# Antibody Fv variants against a TusA family sulfurtransferase

The starting design was an antibody Fv that sat across a loop and neighbouring helices of its target, a sulfurtransferase TusA family protein from Candidatus Desantisbacteria. All structures and binding outcomes here were computed, not measured.

Target: MKVNATLDAVGLYCPVPVMLTTEKMKELKKGDTLEILTDDPDSLEDIPNWCKIADHRFLKIARENGIYRFYLQKESIDESN

Starting design: VH: QVQLQESGPGLVKPSETLSLTCTVSGFLDRGNLIHWVRQAPGKGLEWLGVILPSGKAFYNTPFTSRLTISVDTSKNQFSLKLSSVTAADTAVYYCARFEKRRTPHWGQGTLVTVSS VL: EIVLTQSPDFQSVTPKEKVTITCRASQSVSSKLHWYQQKPDQSPKLLIKHASTLESGIPSRFSGSGSGTDFTLTINSLEAEDAATYYCQQYKQFPLTFGQGTKLEIK

Predicted complex (target, then binder):
Amino acid sequence: MKVNATLDAVGLYCPVPVMLTTEKMKELKKGDTLEILTDDPDSLEDIPNWCKIADHRFLKIARENGIYRFYLQKESIDESN
Amino acid sequence: QVQLQESGPGLVKPSETLSLTCTVSGFLDRGNLIHWVRQAPGKGLEWLGVILPSGKAFYNTPFTSRLTISVDTSKNQFSLKLSSVTAADTAVYYCARFEKRRTPHWGQGTLVTVSS
Amino acid sequence: EIVLTQSPDFQSVTPKEKVTITCRASQSVSSKLHWYQQKPDQSPKLLIKHASTLESGIPSRFSGSGSGTDFTLTINSLEAEDAATYYCQQYKQFPLTFGQGTKLEIK
């Protein structure tokens, strides 16, 4: 999958991966794809829930070698929402 | 063993800037974050903020305009500066390390009194 | 912001009795909650992590239960050294927040 940005949150624990995701999304433009790397099991619930609340598109999750890779797409922005 | 020690002036005048340091002995990795918490005399615990290995900080909402948390990697020192203090800022200030599994280890705390 | 409300604020207790302290969150924190003990002039000491996991070195008379919005700290047979203030703390999101505290005294 093509990605516009990658956030490496491996080794960081709840609530930090979601907080960094929030901040990173502010830097992106509508339609941009964000890849997020975590190894915190709490992210399996936290990132999809945040994505829904923030009104962004959840694309997929992949799991490999204890690393979770989340793929989100920025949808909402102040001017267009 | 990792040790945390807060230090700074015990007395600060109103309207001035409160400055504290937390000296960390031992090794920290990215899964060990330094948080700042305070406790006014006879009151509960209040989280102030946290600093990430990158140097990025997150602050509790009431403090976003007055609080700066930073790190000096050359000295393994974490700093807190709180500007425009009032008597309401009188408290014991703690630095705390959270491990990867969020097992906190607290410093001993340092009392800062804001008084004329 | 997630508000944590503890009950009771204060309790005077006879030694060897069972003590129950509750913590209610304004929204779900799943199991992302710690319990601390704090004695006068001391830093907080972690008792229970992740709602129900006893911290190493903490006596087994302490236990924690609950998830979502309702949590309980239990001291099954109170000892004199347990006189302290107890705090719950959530780590579901920033800002991290604490309950207002529960002070236990010994009769």
């Amino acid at each position: 999958m093509k990605v516009n940005a990658t956030l490496d949150a491996v080794g960081l624990y709840c609530p930090v991966p979601v907080m960094l995701t929030t901040e990173k999304m502010k830097e992106l433009k509508k339609g941009d794809t964000l890849e997020i790397l975590t190894d915190d099991p709490d992210s399996l619930e936290d990132i999809p829930n945040w994505c829904k609340i923030a009104d962004h598109r959840f694309l997929k999750i992949a799991r490999e070698n204890g690393i979770y890779r989340f793929y989100l797409q920025k949808e909402s922005i102040d001017e267009s929402n | 063993q990792v040790q945390l020690q807060e230090s700074g002036p015990g007395l600060v005048k109103p309207s001035e800037t409160l400055s504290l340091t937390c000296t960390v002995s031992g090794f920290l990795d990215r899964g060990n974050l330094i948080h700042w918490v305070r406790q006014a005399p006879g009151k509960g615990l209040e989280w102030l903020g946290v600093i990430l290995p990158s140097g990025k900080a997150f602050y509790n909402t009431p403090f976003t305009s007055r609080l700066t948390i930073s790190v000096d990697t050359s000295k393994n020192q974490f700093s807190l500066k709180l500007s425009s203090v009032t008597a309401a800022d009188t408290a014991v200030y703690y630095c705390a390390r959270f491990e990867k599994r969020r097992t906190p280890h607290w410093g001993q705390g340092t009392l800062v009194t804001v008084s004329s | 912001e997630i508000v944590l409300t503890q009950s009771p604020d204060f309790q005077s207790v006879t030694p060897k009795e069972k003590v129950t302290i509750t913590c209610r969150a304004s929204q779900s924190v799943s199991s992302k909650l710690h319990w601390y003990q704090q004695k006068p002039d001391q830093s907080p000491k972690l008792l229970i992590k992740h709602a129900s996991t006893l911290e190493s070195g903490i006596p087994s008379r302490f236990s924690g239960s609950g998830s979502g919005t309702d949590f309980t700290l239990t001291i099954n047979s109170l000892e004199a050294e347990d006189a302290a203030t107890y705090y719950c703390q959530q780590y579901k999101q920033f800002p991290l927040t604490f309950g207002q505290g529960t002070k236990l005294e010994i009769k």

Binder residues are marked HC (heavy chain) or LC (light chain), and unmarked residues belong to the target. Numbering is sequential along each chain and follows no antibody scheme.

In the starting model, HC Leu52, HC Phe58 and LC Phe94 covered a hydrophobic patch formed by Pro15, Val16, Met19 and Leu20. HC Lys100 lay against Tyr13, and LC Tyr91 against Cys14. Salt bridges joined HC Arg30 to Asp8, HC Lys56 to Glu23 and LC Lys32 to Asp46. Each round began from the best design so far, called the parent.

## 1. HC Phe98 and LC Lys32

The first round changed HC phenylalanine 98 to serine and LC lysine 32 to arginine. The phenylalanine had no stable target contact, while the lysine lay against Cys14 and Asp42 and paired with Asp46. Predicted binding was far better than the parent's, and both substitutions were kept.

HC Ser98 hydrogen-bonded to Tyr13, and LC Arg32 formed salt bridges with Asp42, Glu45 and Asp46. HC Glu99 gained a backbone hydrogen bond to Tyr13, and HC Leu33 settled against Tyr13 and Val16, although HC Leu52 left Val16 and Leu20. Arginine's broad guanidinium group probably suited the acidic cluster, and serine may have let its loop approach Tyr13, but their contributions were not separated.

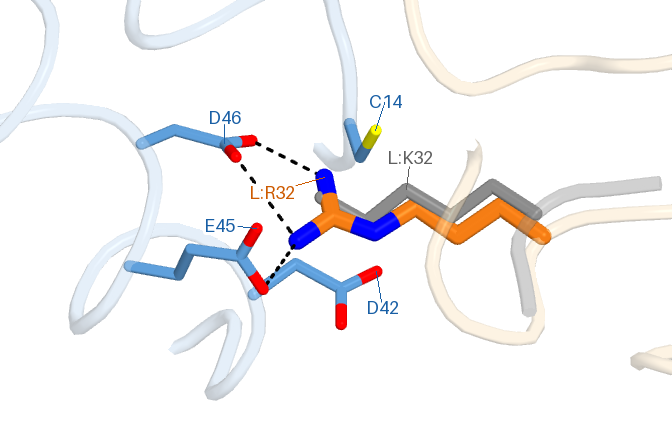
LC lysine 32 (gray) to arginine (orange), with target Cys14, Asp42, Glu45 and Asp46 in blue. Here and below, any dashes link polar atoms that lie close in one sampled model; the description keeps to bonds found in a majority of the models.

## 2. HC Gly31 and LC Tyr91

This round changed HC glycine 31 to aspartate and LC tyrosine 91 to leucine. In the parent, the glycine grazed Gly11, Leu12 and Tyr13, and the tyrosine grazed Cys14, Pro15 and Asp42. The variant was predicted to bind worse and was dropped.

HC Asp31 pressed against Gly11, and LC Leu91 made only light contact. HC Arg30 lost its packing with Leu12, as did HC Leu33 with Val16. A side chain in place of glycine may have disturbed that loop, though the leucine could also have mattered.

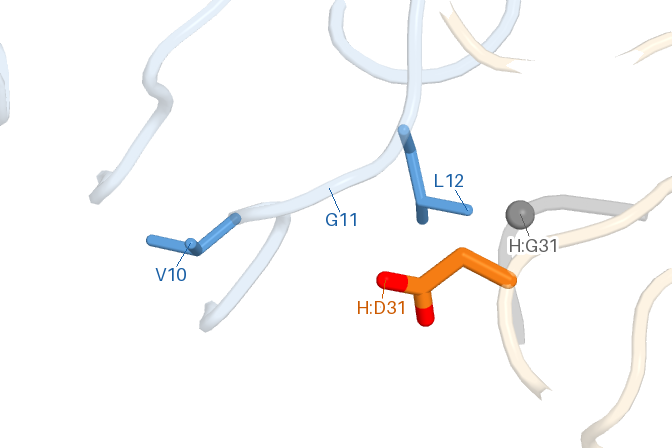
HC glycine 31 to aspartate, beside target Val10, Gly11 and Leu12.

## 3. HC Arg30 and LC Ser30

The substitutions were HC arginine 30 to histidine and LC serine 30 to isoleucine. The arginine had paired with Asp8, hydrogen-bonded to the backbone of Asp8 and Val10, and rested on Leu12. The serine had hydrogen-bonded to Glu45. The variant behaved as a compromised binder in the model, so the parent stayed.

Both new residues merely brushed the target. Histidine probably lacked the reach and charge to hold Asp8, and isoleucine had no hydroxyl to offer Glu45.

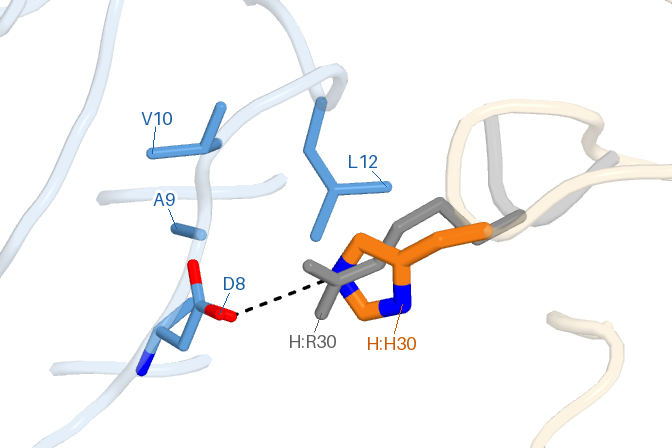
HC arginine 30 to histidine, with target Asp8, Ala9, Val10 and Leu12.

## 4. LC Phe94

The sole substitution was LC phenylalanine 94 to leucine, replacing a ring that lay against Pro15, Val16 and Met19. It was predicted to be strongly affinity-reducing and was not kept.

Leucine still reached Pro15 and Met19 but lost Val16. Hydrophobic character alone seemed insufficient, and the broad aromatic face probably covered this patch more fully.

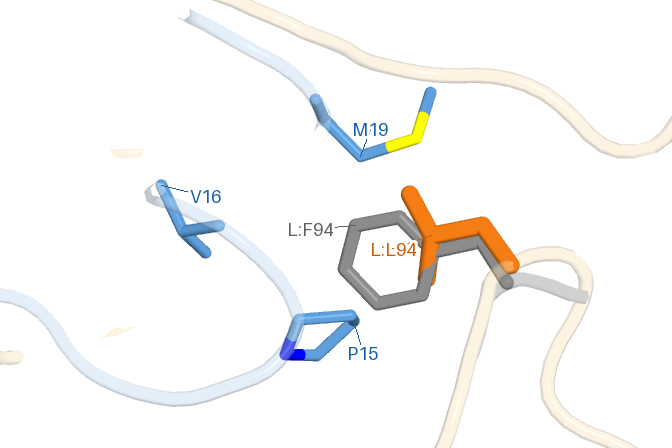
LC phenylalanine 94 to leucine, with target Pro15, Val16 and Met19.

## 5. HC Leu33 and HC Phe58

This round changed HC leucine 33 to valine and HC phenylalanine 58 to isoleucine. The leucine had contacted Tyr13 and Val16, and the phenylalanine Met19. If tested, the variant would be expected to come out behind the parent, which was retained.

HC Ile58 held on to Met19, but HC Val33 only skimmed Leu12. Neighbouring packing shifted, and HC Arg30 and HC Ser98 lost hydrogen bonding. Valine was probably too short to span Tyr13 and Val16, although its effect was not isolated.

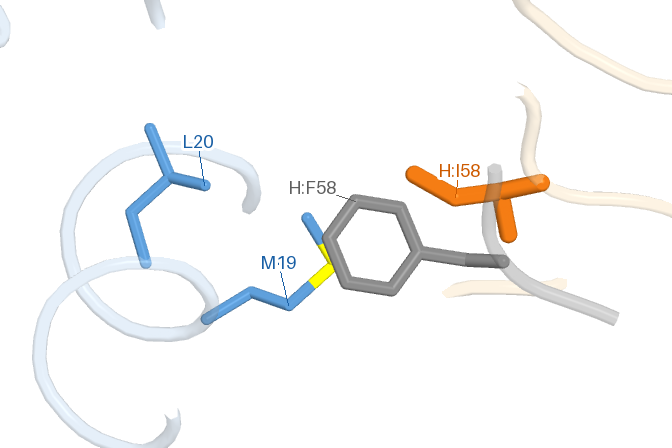
HC phenylalanine 58 to isoleucine, near target Met19 and Leu20.

## 6. HC Arg102

Changing HC arginine 102 to glycine removed a side chain with no lasting target contact. The variant was predicted to match the parent and was not adopted.

Glycine made no stable contact either. HC Arg101 gained a salt bridge with Asp42, while HC Leu33 and HC Ser98 lost their hold on Tyr13. These shifts may have offset each other.

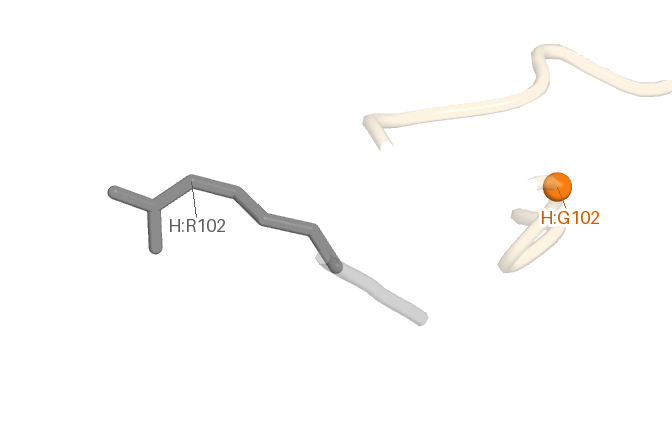
HC arginine 102 to glycine, with the old binder overlaid on the new pose and no target residue close enough to draw.

## 7. HC Gly31 and LC Ser30

The substitutions were HC glycine 31 to alanine and LC serine 30 to proline. The glycine had lightly touched Gly11, Leu12 and Tyr13, and the serine had hydrogen-bonded to Glu45. Computed binding was worse than the parent's, and neither was kept.

Alanine packed against Gly11, and proline gave up the bond to Glu45. HC Arg30 also left Leu12, and HC Glu99 lost its backbone bond to Tyr13. Crowding at the target loop, the missing hydroxyl or both could have been responsible.

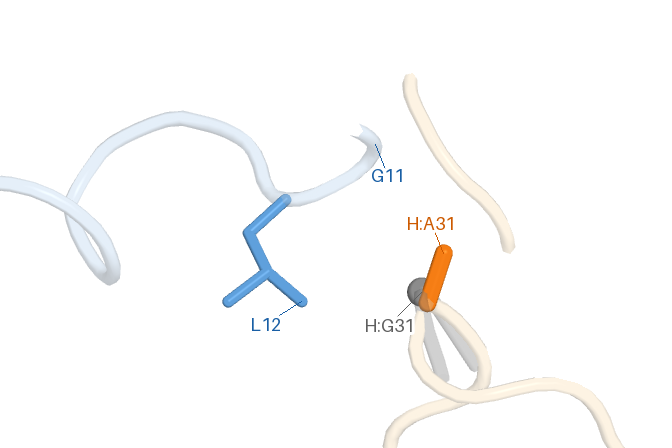
HC glycine 31 to alanine, beside target Gly11 and Leu12.

## 8. HC Arg101

This round changed HC arginine 101 to aspartate, at a position without persistent target contact. The variant was predicted to bind better and became the parent.

Aspartate likewise made no stable contact, and HC Leu33 lost its packing with Val16. The contacts did not explain the gain.

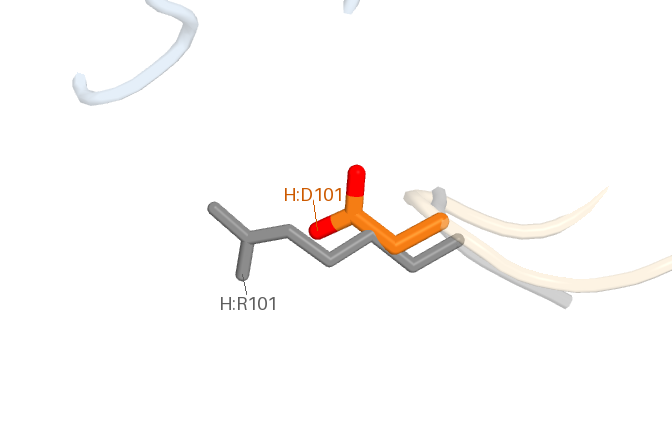
HC arginine 101 to aspartate, with no target residue close enough to draw.

## 9. LC Arg32

The substitution was LC arginine 32 to tryptophan. The arginine had rested on Cys14 and bridged to Asp42, Glu45 and Asp46. The variant was modelled as a severely compromised binder and was discarded.

Tryptophan packed against Asp42 and hydrogen-bonded to it, but the position's salt bridges were gone. New ones from HC Arg102 to Asp42 and LC Lys92 to Asp46 apparently could not replace a positive charge placed within the cluster.

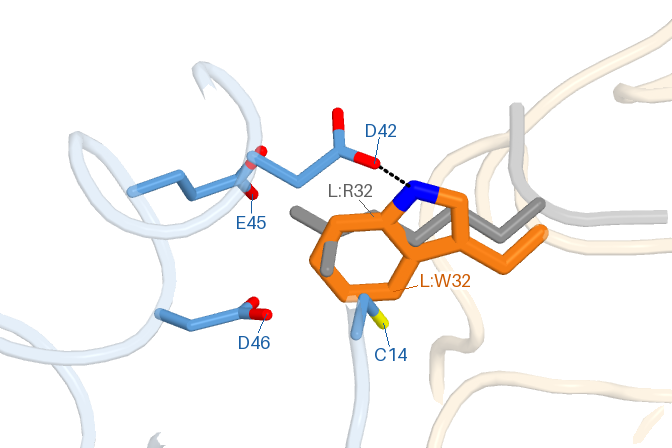
LC arginine 32 to tryptophan, with target Cys14, Asp42, Glu45 and Asp46.

## 10. HC Gly31 and HC Leu33

This round changed HC glycine 31 to serine and HC leucine 33 to isoleucine. In the current parent both met Tyr13, the glycine through a backbone hydrogen bond and the leucine through packing. The pair was predicted to reduce affinity sharply, and the parent stayed.

HC Ile33 still lay against Tyr13, but HC Ser31 lacked the backbone bond. HC Arg30 came off Leu12, and HC Lys100 off Tyr13. Glycine may have allowed a close fit that side chains hindered, though isoleucine's branching could have contributed.

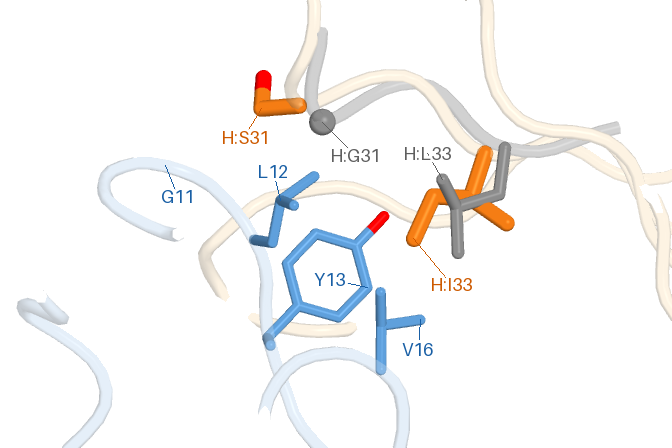
HC leucine 33 to isoleucine and HC glycine 31 to serine, with target Gly11, Leu12, Tyr13 and Val16.

## 11. LC Arg32

Changing LC arginine 32 to leucine replaced the side chain that engaged Cys14, Asp42, Glu45 and Asp46. In a test, this variant would be expected to fall far behind the parent, so it was dropped.

Leucine only brushed Cys14 and Asp42, and LC Ser30 lost its bond to Glu45. As with tryptophan, LC Lys92 picked up Asp46, yet an uncharged residue seemed a poor partner for the acidic cluster.

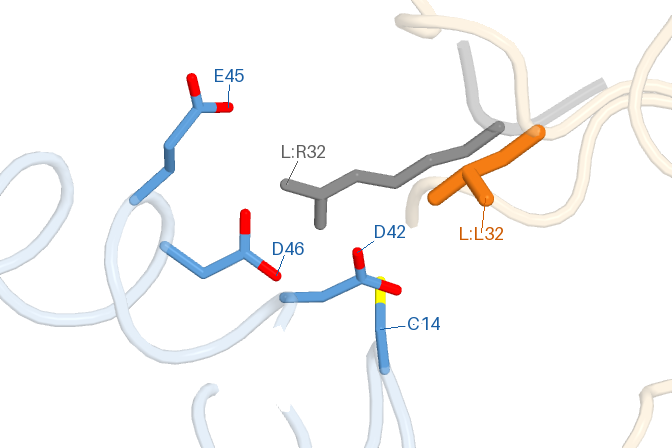
LC arginine 32 to leucine, with target Cys14, Asp42, Glu45 and Asp46.

## 12. HC Arg102

HC arginine 102 to glycine was tried again, now beside HC Asp101. The arginine still had no stable target contact. The parent was predicted to remain the better binder and was retained.

Glycine added no contact. HC Gly31 and HC Leu33 lost their interactions with Tyr13, and HC Lys100 lost a hydrogen bond to the Asp39 backbone. Unlike in round 6, there was no HC Arg101 to reach Asp42, which may explain the different outcome.

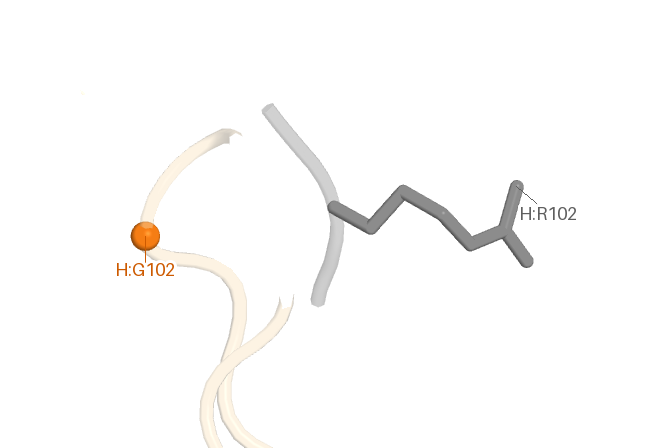
HC arginine 102 to glycine, with the old binder superposed on the new pose and no target residue within drawing range.

## 13. HC Leu33 and HC Pro104

The substitutions were HC leucine 33 to phenylalanine and HC proline 104 to valine. The leucine had packed against Tyr13, while the proline had no lasting contact. Predicted binding was better than the parent's, and both were carried forward.

HC Phe33 spanned Leu12, Tyr13 and Val16, while HC Val104 made no stable contact. HC Leu52 regained Val16, HC Arg102 met Tyr13, and HC Lys100 moved its hydrogen bond from the backbone of Asp39 to that of Leu12. The larger ring plausibly filled the site better, though valine may have helped by reshaping its loop.

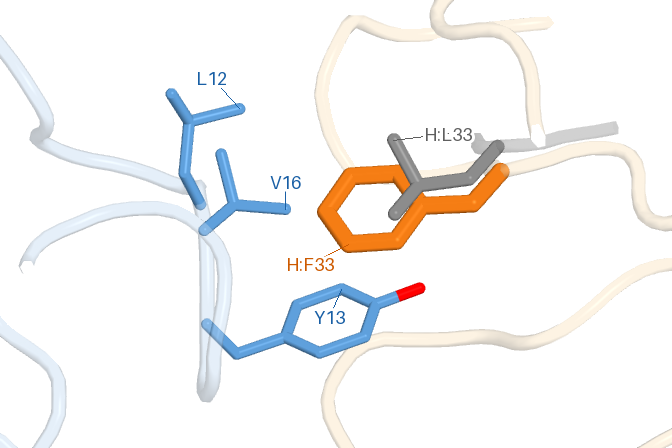
HC leucine 33 to phenylalanine, with target Leu12, Tyr13 and Val16.

## 14. HC Ser98

This round changed HC serine 98 to tryptophan. The serine had hydrogen-bonded to Tyr13 through both backbone and side chain. The variant was predicted to bind about as well, and the parent stayed.

Tryptophan kept only the backbone bond, and HC Arg102 lost a hydrogen bond to the Cys14 backbone. Neither serine's hydroxyl nor its small size appeared essential in this parent.

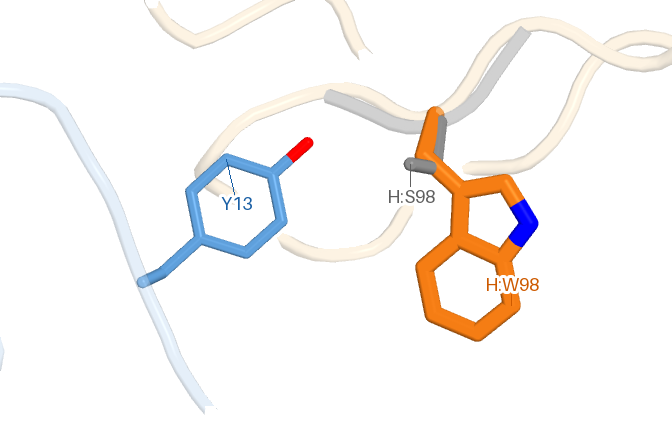
HC serine 98 to tryptophan, beside target Tyr13.

## 15. LC Tyr91

The substitution was LC tyrosine 91 to arginine, replacing a ring that grazed Cys14, Pro15 and Asp42. The variant was modelled as equivalent to the parent and was not adopted.

Arginine lightly touched Cys14 and Pro15 without forming a salt bridge, and HC Arg102 lost its bond to the Cys14 backbone. With either residue, the position probably contributed little.

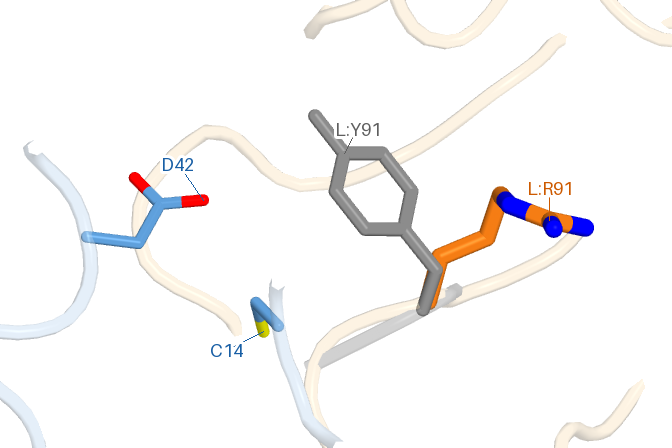
LC tyrosine 91 to arginine, near target Cys14 and Asp42.

## The best design and what the target wants

The round 13 variant was the best overall, with predicted binding far better than the starting design's. It carried HC Phe33, HC Ser98, HC Asp101, HC Val104 and LC Arg32.

Final design: VH: QVQLQESGPGLVKPSETLSLTCTVSGFLDRGNFIHWVRQAPGKGLEWLGVILPSGKAFYNTPFTSRLTISVDTSKNQFSLKLSSVTAADTAVYYCARSEKDRTVHWGQGTLVTVSS VL: EIVLTQSPDFQSVTPKEKVTITCRASQSVSSRLHWYQQKPDQSPKLLIKHASTLESGIPSRFSGSGSGTDFTLTINSLEAEDAATYYCQQYKQFPLTFGQGTKLEIK

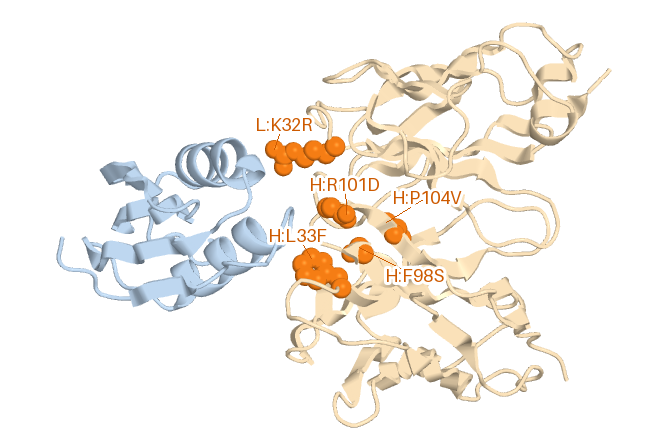
The final complex, with the target pale blue, the binder pale orange and side chains that differ from the start as orange spheres.

The predictions most clearly favored arginine at LC 32, facing Asp42, Glu45 and Asp46, and phenylalanine at LC 94, covering Pro15, Val16 and Met19. Paired substitutions gave less direct support for a long cationic side chain at HC 30, glycine at HC 31, an aromatic ring at HC 33 and a hydrogen-bond donor at LC 30. Together with hydrogen bonds from HC 98 to HC 100, those HC residues gripped the target loop around Tyr13. Aspartate was favored over arginine at HC 101 for no evident reason, while HC 98 and LC 91 each tolerated a very different residue.

The predictions argued against uncharged hydrophobic residues at LC 32, a smaller aliphatic side chain at LC 94, and glycine at HC 102 once HC Asp101 was present. More tentatively, they favored avoiding side chains at HC 31 and beta-branched residues at HC 33.